User: The target is the ribonuclease VapC from Planctomycetota.

Target sequence: MAESNLILIDTCIWLPFFNRPHSDEKRHLDRLLDENRAAITGEVLYEILVGFRRNEQADWVASALFGVALIEPTWDEWRAGARLVRELRARGHSIPLTDVLLSAVALERGCAVYTIDPHFDLIPRLLKFHPE

Starting binder: MEEETEEERRERELIRERLERILEGLKLVAKKSKEAQRVIKEIEEVLENDEKISIEEFREKMKELRRKNWSLIMAFL

A model of the two together, with the target as the first chain:
Amino acid sequence: MAESNLILIDTCIWLPFFNRPHSDEKRHLDRLLDENRAAITGEVLYEILVGFRRNEQADWVASALFGVALIEPTWDEWRAGARLVRELRARGHSIPLTDVLLSAVALERGCAVYTIDPHFDLIPRLLKFHPE
Amino acid sequence: MEEETEEERRERELIRERLERILEGLKLVAKKSKEAQRVIKEIEEVLENDEKISIEEFREKMKELRRKNWSLIMAFL
Repeated sequence: MAESNLILIDTCIWLPFFNRPHSDEKRHLDRLLDENRAAITGEVLYEILVGFRRNEQADWVASALFGVALIEPTWDEWRAGARLVRELRARGHSIPLTDVLLSAVALERGCAVYTIDPHFDLIPRLLKFHPE
Repeated sequence: MEEETEEERRERELIRERLERILEGLKLVAKKSKEAQRVIKEIEEVLENDEKISIEEFREKMKELRRKNWSLIMAFL
């Protein structure tokens, strides 16, 4: 199992990946895809597909995303996500539920998260992918 | 041909799995694009012959085919 080698890609990286061919995010995600290190969760897949205006566009993107590792949260990971939300709220932090769930999966599997969203800085012990 | 390490065999299986997933995805949209049909054929040929090439060459084929797949999708968007 190569789970610790995977990088969980947050939704916010996919926007420049699709829209800005010369962005740093495009370059770094291409590298992760080339190395078979990129993964998404089902919630991230859903968010990506919702972002397209036409069903035909979403279908093409979904077909391409078949080549990206899809990680479904386990029963325990769903529960860990819920606990993490409560911990963050207790510290005064209101972070989107999908971001917290992605982080809980990453923590349970020892995977880093690739994101440019500063919300993730608030999550204790989260490993973050730092592109060079 | 030199023996592949256990790690290399696992990598070969992962690459094969990745290409099979890309192939599965392309087949869902193949009727709408001649370019998708061509990429499908390329992937099928590589998968049929992957045992005949080195892990290094297979890695490069995967990279090329992955990039073709995304370029095709990007051109459609």

Expert: All structures and binding outcomes here come from a model, and none is a measurement.

User: The first trial is V29H+L72W. Binder V29 touches target W60 and S63, and L72 also meets W60. What happens?

Expert: The pair is predicted to be very harmful, and the starting design remains the incumbent, the best so far. No reliable binding arrangement emerges. Two bulkier rings may crowd target W60, though neither change can be blamed individually.

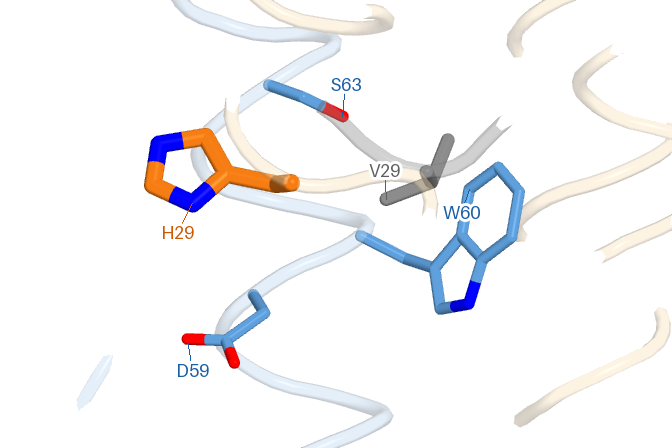
V29H near target D59, W60 and S63, with the old side chain gray, the new one orange and target residues blue. The close-ups each come from a single predicted structure, whose polar contacts are dashed; the text follows the consensus of the predictions, so the two can differ.

User: What about R18Y? Binder R18 touches target N36 and G67, hydrogen bonding to the G67 backbone.

Expert: That is predicted to be harmful. Y18 keeps only a contact with target G67, the binder shifts, and its R66 loses a salt bridge to target D30. Tyrosine probably cannot reproduce arginine's flexible, polar reach.

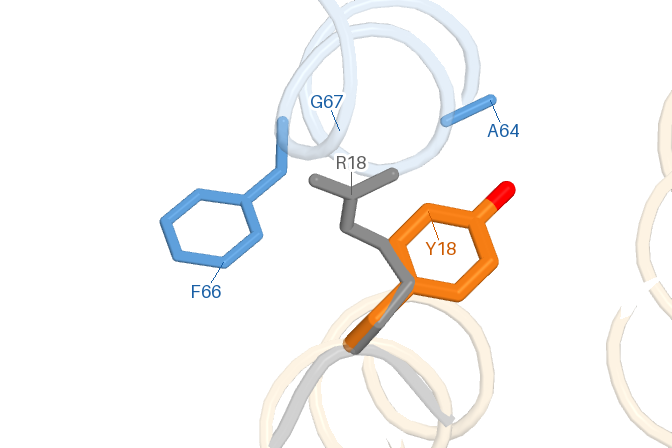
R18Y near target A64, F66 and G67, with the old binder laid onto the new pose.

User: Next is R66Y+I73M. Binder R66 forms salt bridges with target D30 and D34 and touches L33, while I73 lies against W60, V61 and A64.

Expert: The prediction is very harmful, with no dependable placement of the binder. Losing the charge pairing or reshaping a hydrophobic contact could each be responsible.

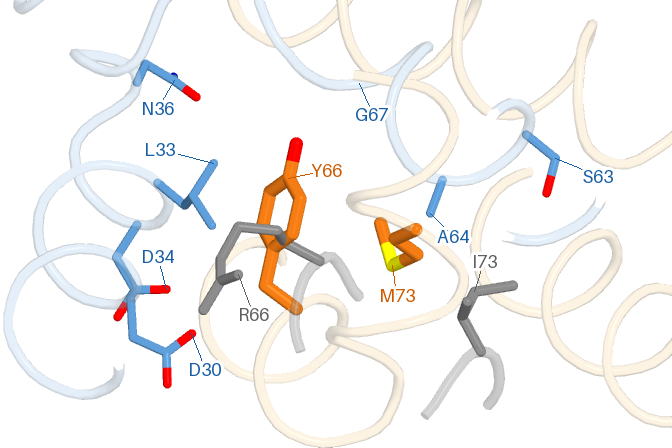
R66Y+I73M laid onto the earlier pose, near target D30, L33, D34 and A64.

User: And R67E? Binder R67 makes a salt bridge with target D34.

Expert: This change is predicted to be harmful. E67 has no lasting target contact, and the binder moves. An acid facing target D34 likely replaces attraction with repulsion.

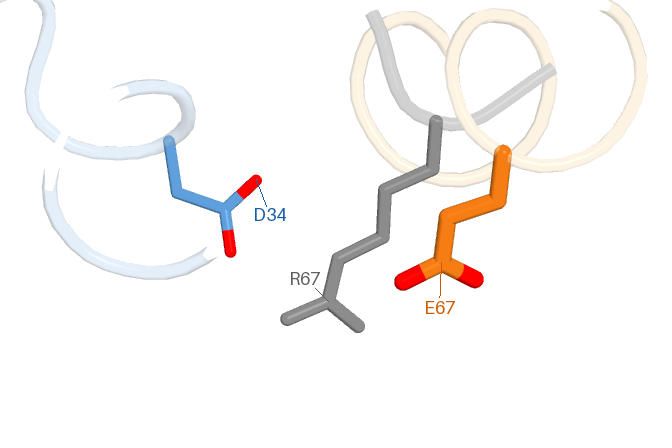
R67E beside target D34.

User: How does E24S fare? Binder E24 rests against target F66.

Expert: It comes out harmful in the prediction. S24 only grazes target S63, and although other contacts form, binder W70 and I73 lose touch with target W14 and A64, respectively. Serine may be too short to support the original arrangement.

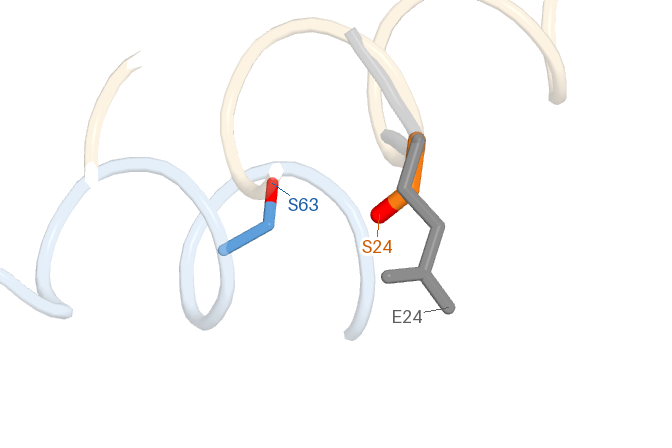
E24S near target S63, with the old binder laid onto the new pose.

User: Now A30K+K32H+M74Q. Binder A30 has no regular target contact, K32 brushes target E56 and W60, and M74 sits against F17 and F18.

Expert: Together they are predicted to be helpful, and this becomes the incumbent. Q74 hydrogen bonds to the backbone of target F17 and touches F18, P21 and K26, while binder K30 and H32 make no steady contact. The binder shifts: its E17, L26 and L28 reach target F66, W60 and D59, respectively, its E24 and L28 leave F66, and its R66 lets go of D30. Glutamine's amide plausibly suits the edge of a hydrophobic patch, but its contribution is not isolated.

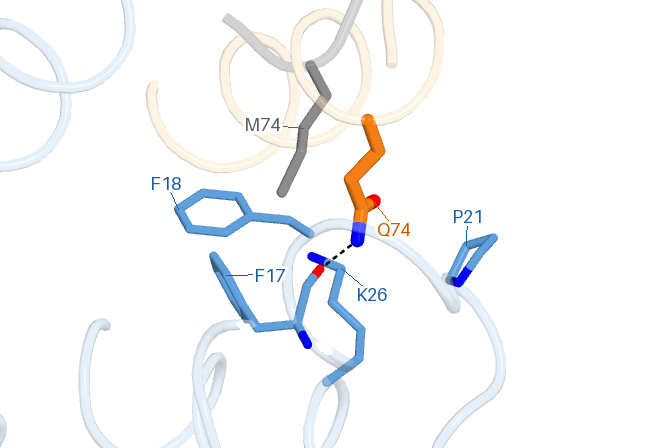
M74Q among target F17, F18, P21 and K26.

User: What does S71E do to that design? Binder S71 has no consistent target contact.

Expert: Here it is predicted to be very harmful. E71 makes no steady contact either, yet binder E17, R18 and L26 lose interactions with target F66, N36 and W60, respectively. The contacts at position 71 do not explain this.

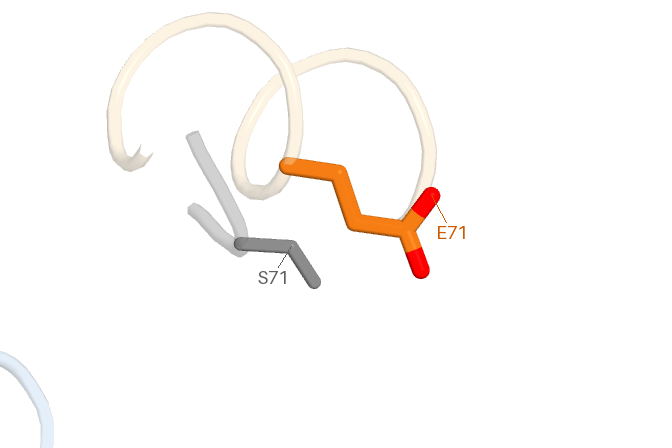
S71E, with no target residue close enough to draw.

User: Consider L28F+R66I. Binder L28 touches target D59, while R66 forms a salt bridge with D34 and meets L33, hydrogen bonding to its backbone.

Expert: A very harmful effect is predicted, and the complex has no trustworthy pose. Isoleucine can make neither of arginine's polar interactions, a plausible cause, though the larger ring at binder position 28 may contribute.

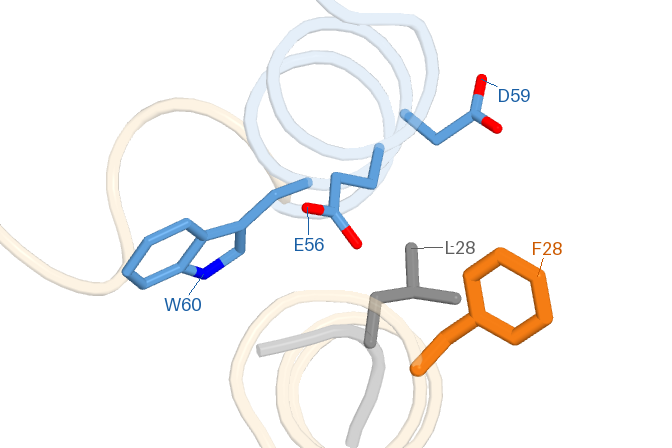
L28F laid onto the earlier pose, near target E56, D59 and W60.

User: And R21W+L26R+V29W? Binder R21 touches target F66 and has a backbone hydrogen bond with S63. Binder L26 and V29 both contact target W60.

Expert: This set is predicted to be very harmful, leaving the binder's position uncertain. Added charge and bulk may spoil the fit around target W60, but the three effects cannot be separated.

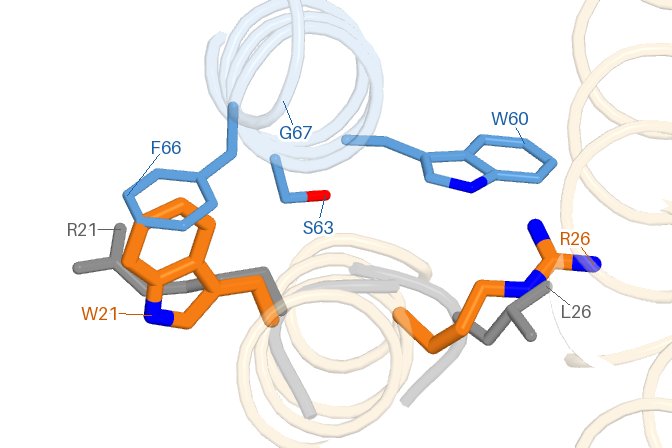
R21W+L26R laid onto the earlier pose, near target W60, S63, F66 and G67.

User: Next comes R21K+F76T. Binder R21 has those same contacts with target S63 and F66, and F76 leans on W60.

Expert: The pair is predicted to be helpful and joins the incumbent. K21 still touches target F66, without the S63 hydrogen bond, and T76 still touches W60. A large ring appears unnecessary at binder position 76, though the contacts do not reveal which change brings the gain.

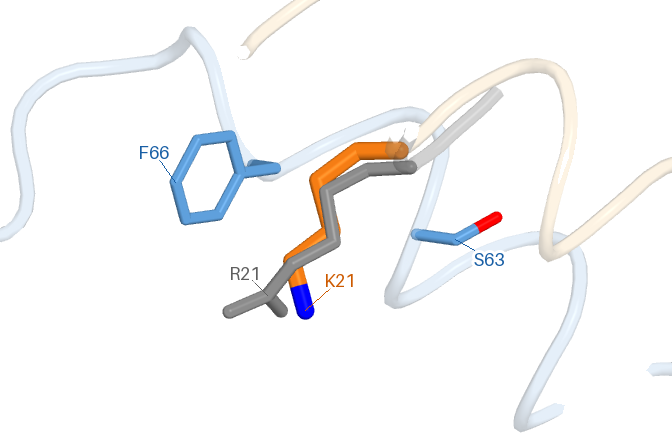
R21K near target S63 and F66.

User: What about W70F? Binder W70 nestles against target F17, F18, A64 and L65.

Expert: Helpful, the model predicts, so F70 is carried forward. It touches the same four target residues. The smaller ring, which lacks tryptophan's polar NH, probably fits this hydrophobic patch more comfortably.

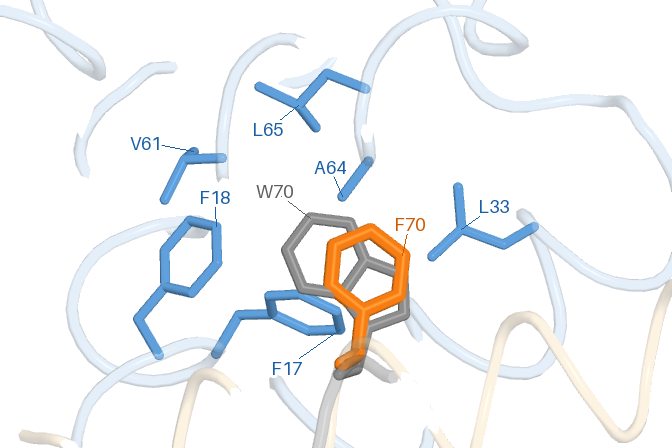
W70F among target F17, F18, L33, V61, A64 and L65.

User: S71E comes up again, on this newer incumbent. Binder S71 still has no regular partner on the target.

Expert: This time it is predicted to be harmless, with no real gain, and is not kept. E71 again makes no lasting contact. The earlier penalty may depend on the surrounding sequence or reflect uncertainty in the prediction.

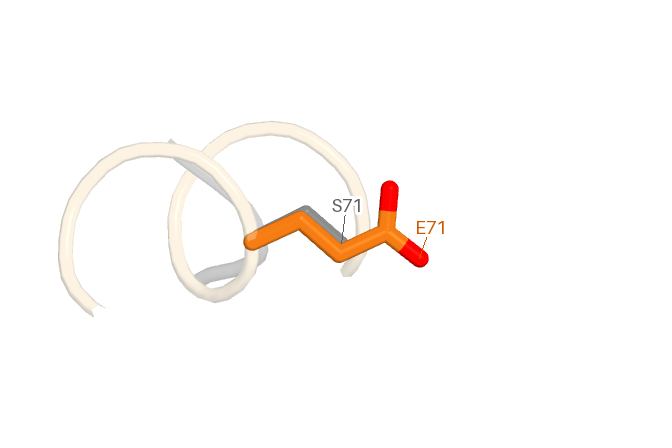
S71E, with no target residue within drawing range.

User: How about R18Y+V29L+L72I? Binder R18 now hydrogen bonds to target N36 and touches G67, and V29 and L72 flank W60.

Expert: The combination is predicted to be very harmful. Y18 trades target N36 for a hydrogen bond to the A64 backbone and touches A64, F66 and G67. Binder L29 and I72 still meet target W60, but L77 loses target F18. The altered shapes may seat the binder less well.

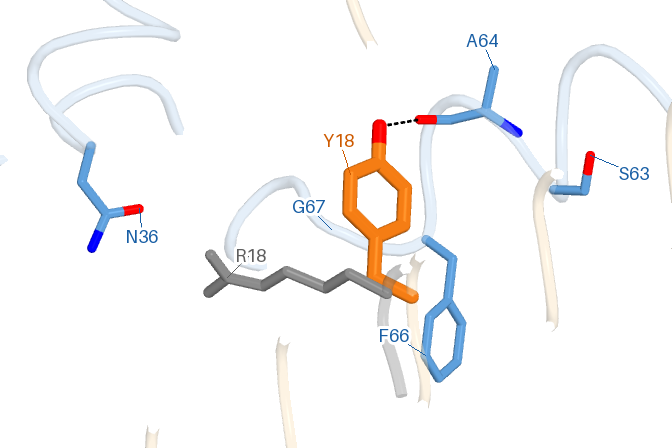
R18Y near target N36, S63, A64, F66 and G67.

User: And R18Y+L72I alone, replacing the same two residues while V29 stays against target W60?

Expert: The predicted effect is harmful, though less severe. Y18 again bonds to the target A64 backbone and touches F66 and G67, and I72 keeps W60. The comparison suggests V29L adds harm in this setting, perhaps through extra bulk. R18Y may explain the rest, since it was unfavorable alone earlier.

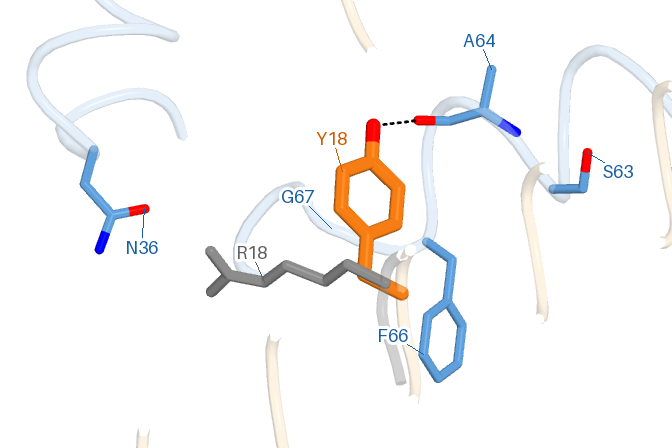
R18Y beside target N36, A64, F66 and G67.

User: What happens with L28K+N69R? Binder L28 touches target D59, and N69 hydrogen bonds to W60.

Expert: These changes are predicted to be very harmful, and no convincing complex forms. Lysine might seem a good partner for target D59, but two long, charged side chains may disturb the fit near W60. Either could be at fault.

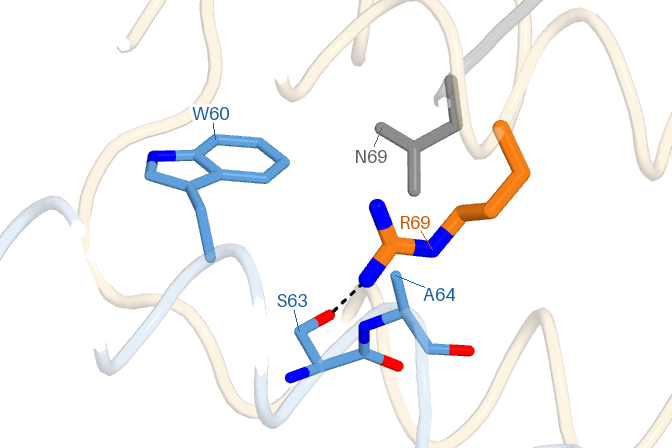
N69R near target W60, S63 and A64.

User: Then K21E+L72K+I73M? Binder K21 touches target F66, L72 touches W60, and I73 contacts F18, W60 and V61.

Expert: Very harmful is the prediction, with no credible pose. A lysine against the hydrophobic surface is one possible cause, alongside the charge reversal at binder position 21 and the loss of isoleucine's branched shape.

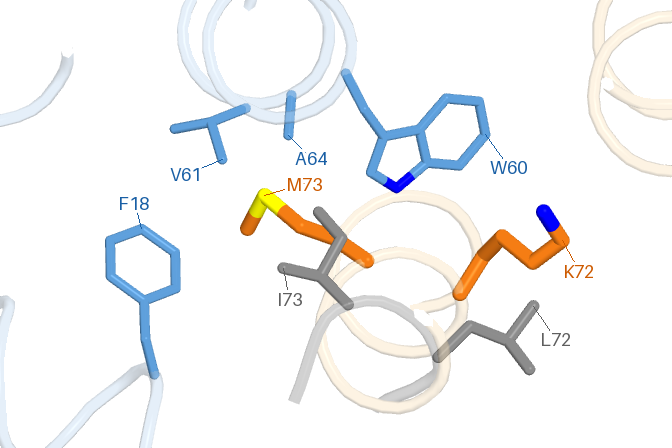
I73M+L72K near target F18, W60, V61 and A64.

User: Which design is best overall?

Expert: The incumbent carrying R21K+A30K+K32H+W70F+M74Q+F76T. It is predicted to bind far better than the start, with a confidently modelled interface.

Final binder: MEEETEEERRERELIRERLEKILEGLKLVKKHSKEAQRVIKEIEEVLENDEKISIEEFREKMKELRRKNFSLIQATL

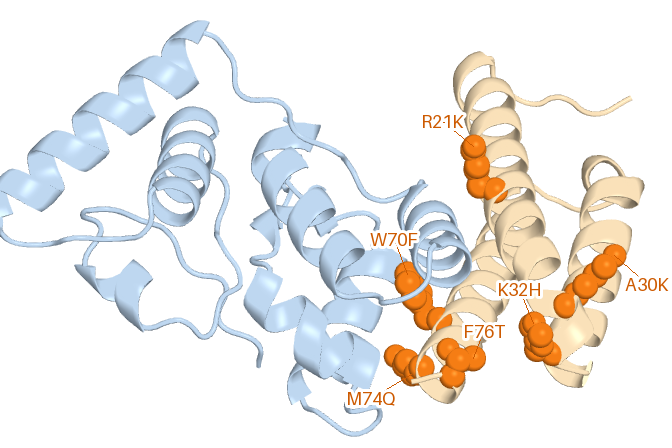
The final complex, with the target pale blue, the binder pale orange and side chains that differ from the start as orange spheres.

User: So what does this target want from a binder?

Expert: The predictions favor a hydrophobic core with polar edges, supplied by the binder's first and third helices. Binder F70, I73 and L77 cover the target patch of F17, F18, F52, V61, A64 and L65, with phenylalanine preferred to tryptophan at 70. Target W60 is surrounded by modest side chains, binder L26, V29, L72, I73 and T76, and hydrogen bonds with N69.

At the edges, the predictions favor binder R66 and R67 facing the acidic target D30 and D34, and R18 reaching N36. Binder Q74 bonds to the target F17 backbone and K21 rests on target F66, though each arrived with other changes.

They disfavor an acid at binder position 67, tyrosine at 18 and, in the starting design, serine at 24. Adding bulk or charge around target W60, or replacing binder R66, also looks risky, although that evidence comes from combined changes.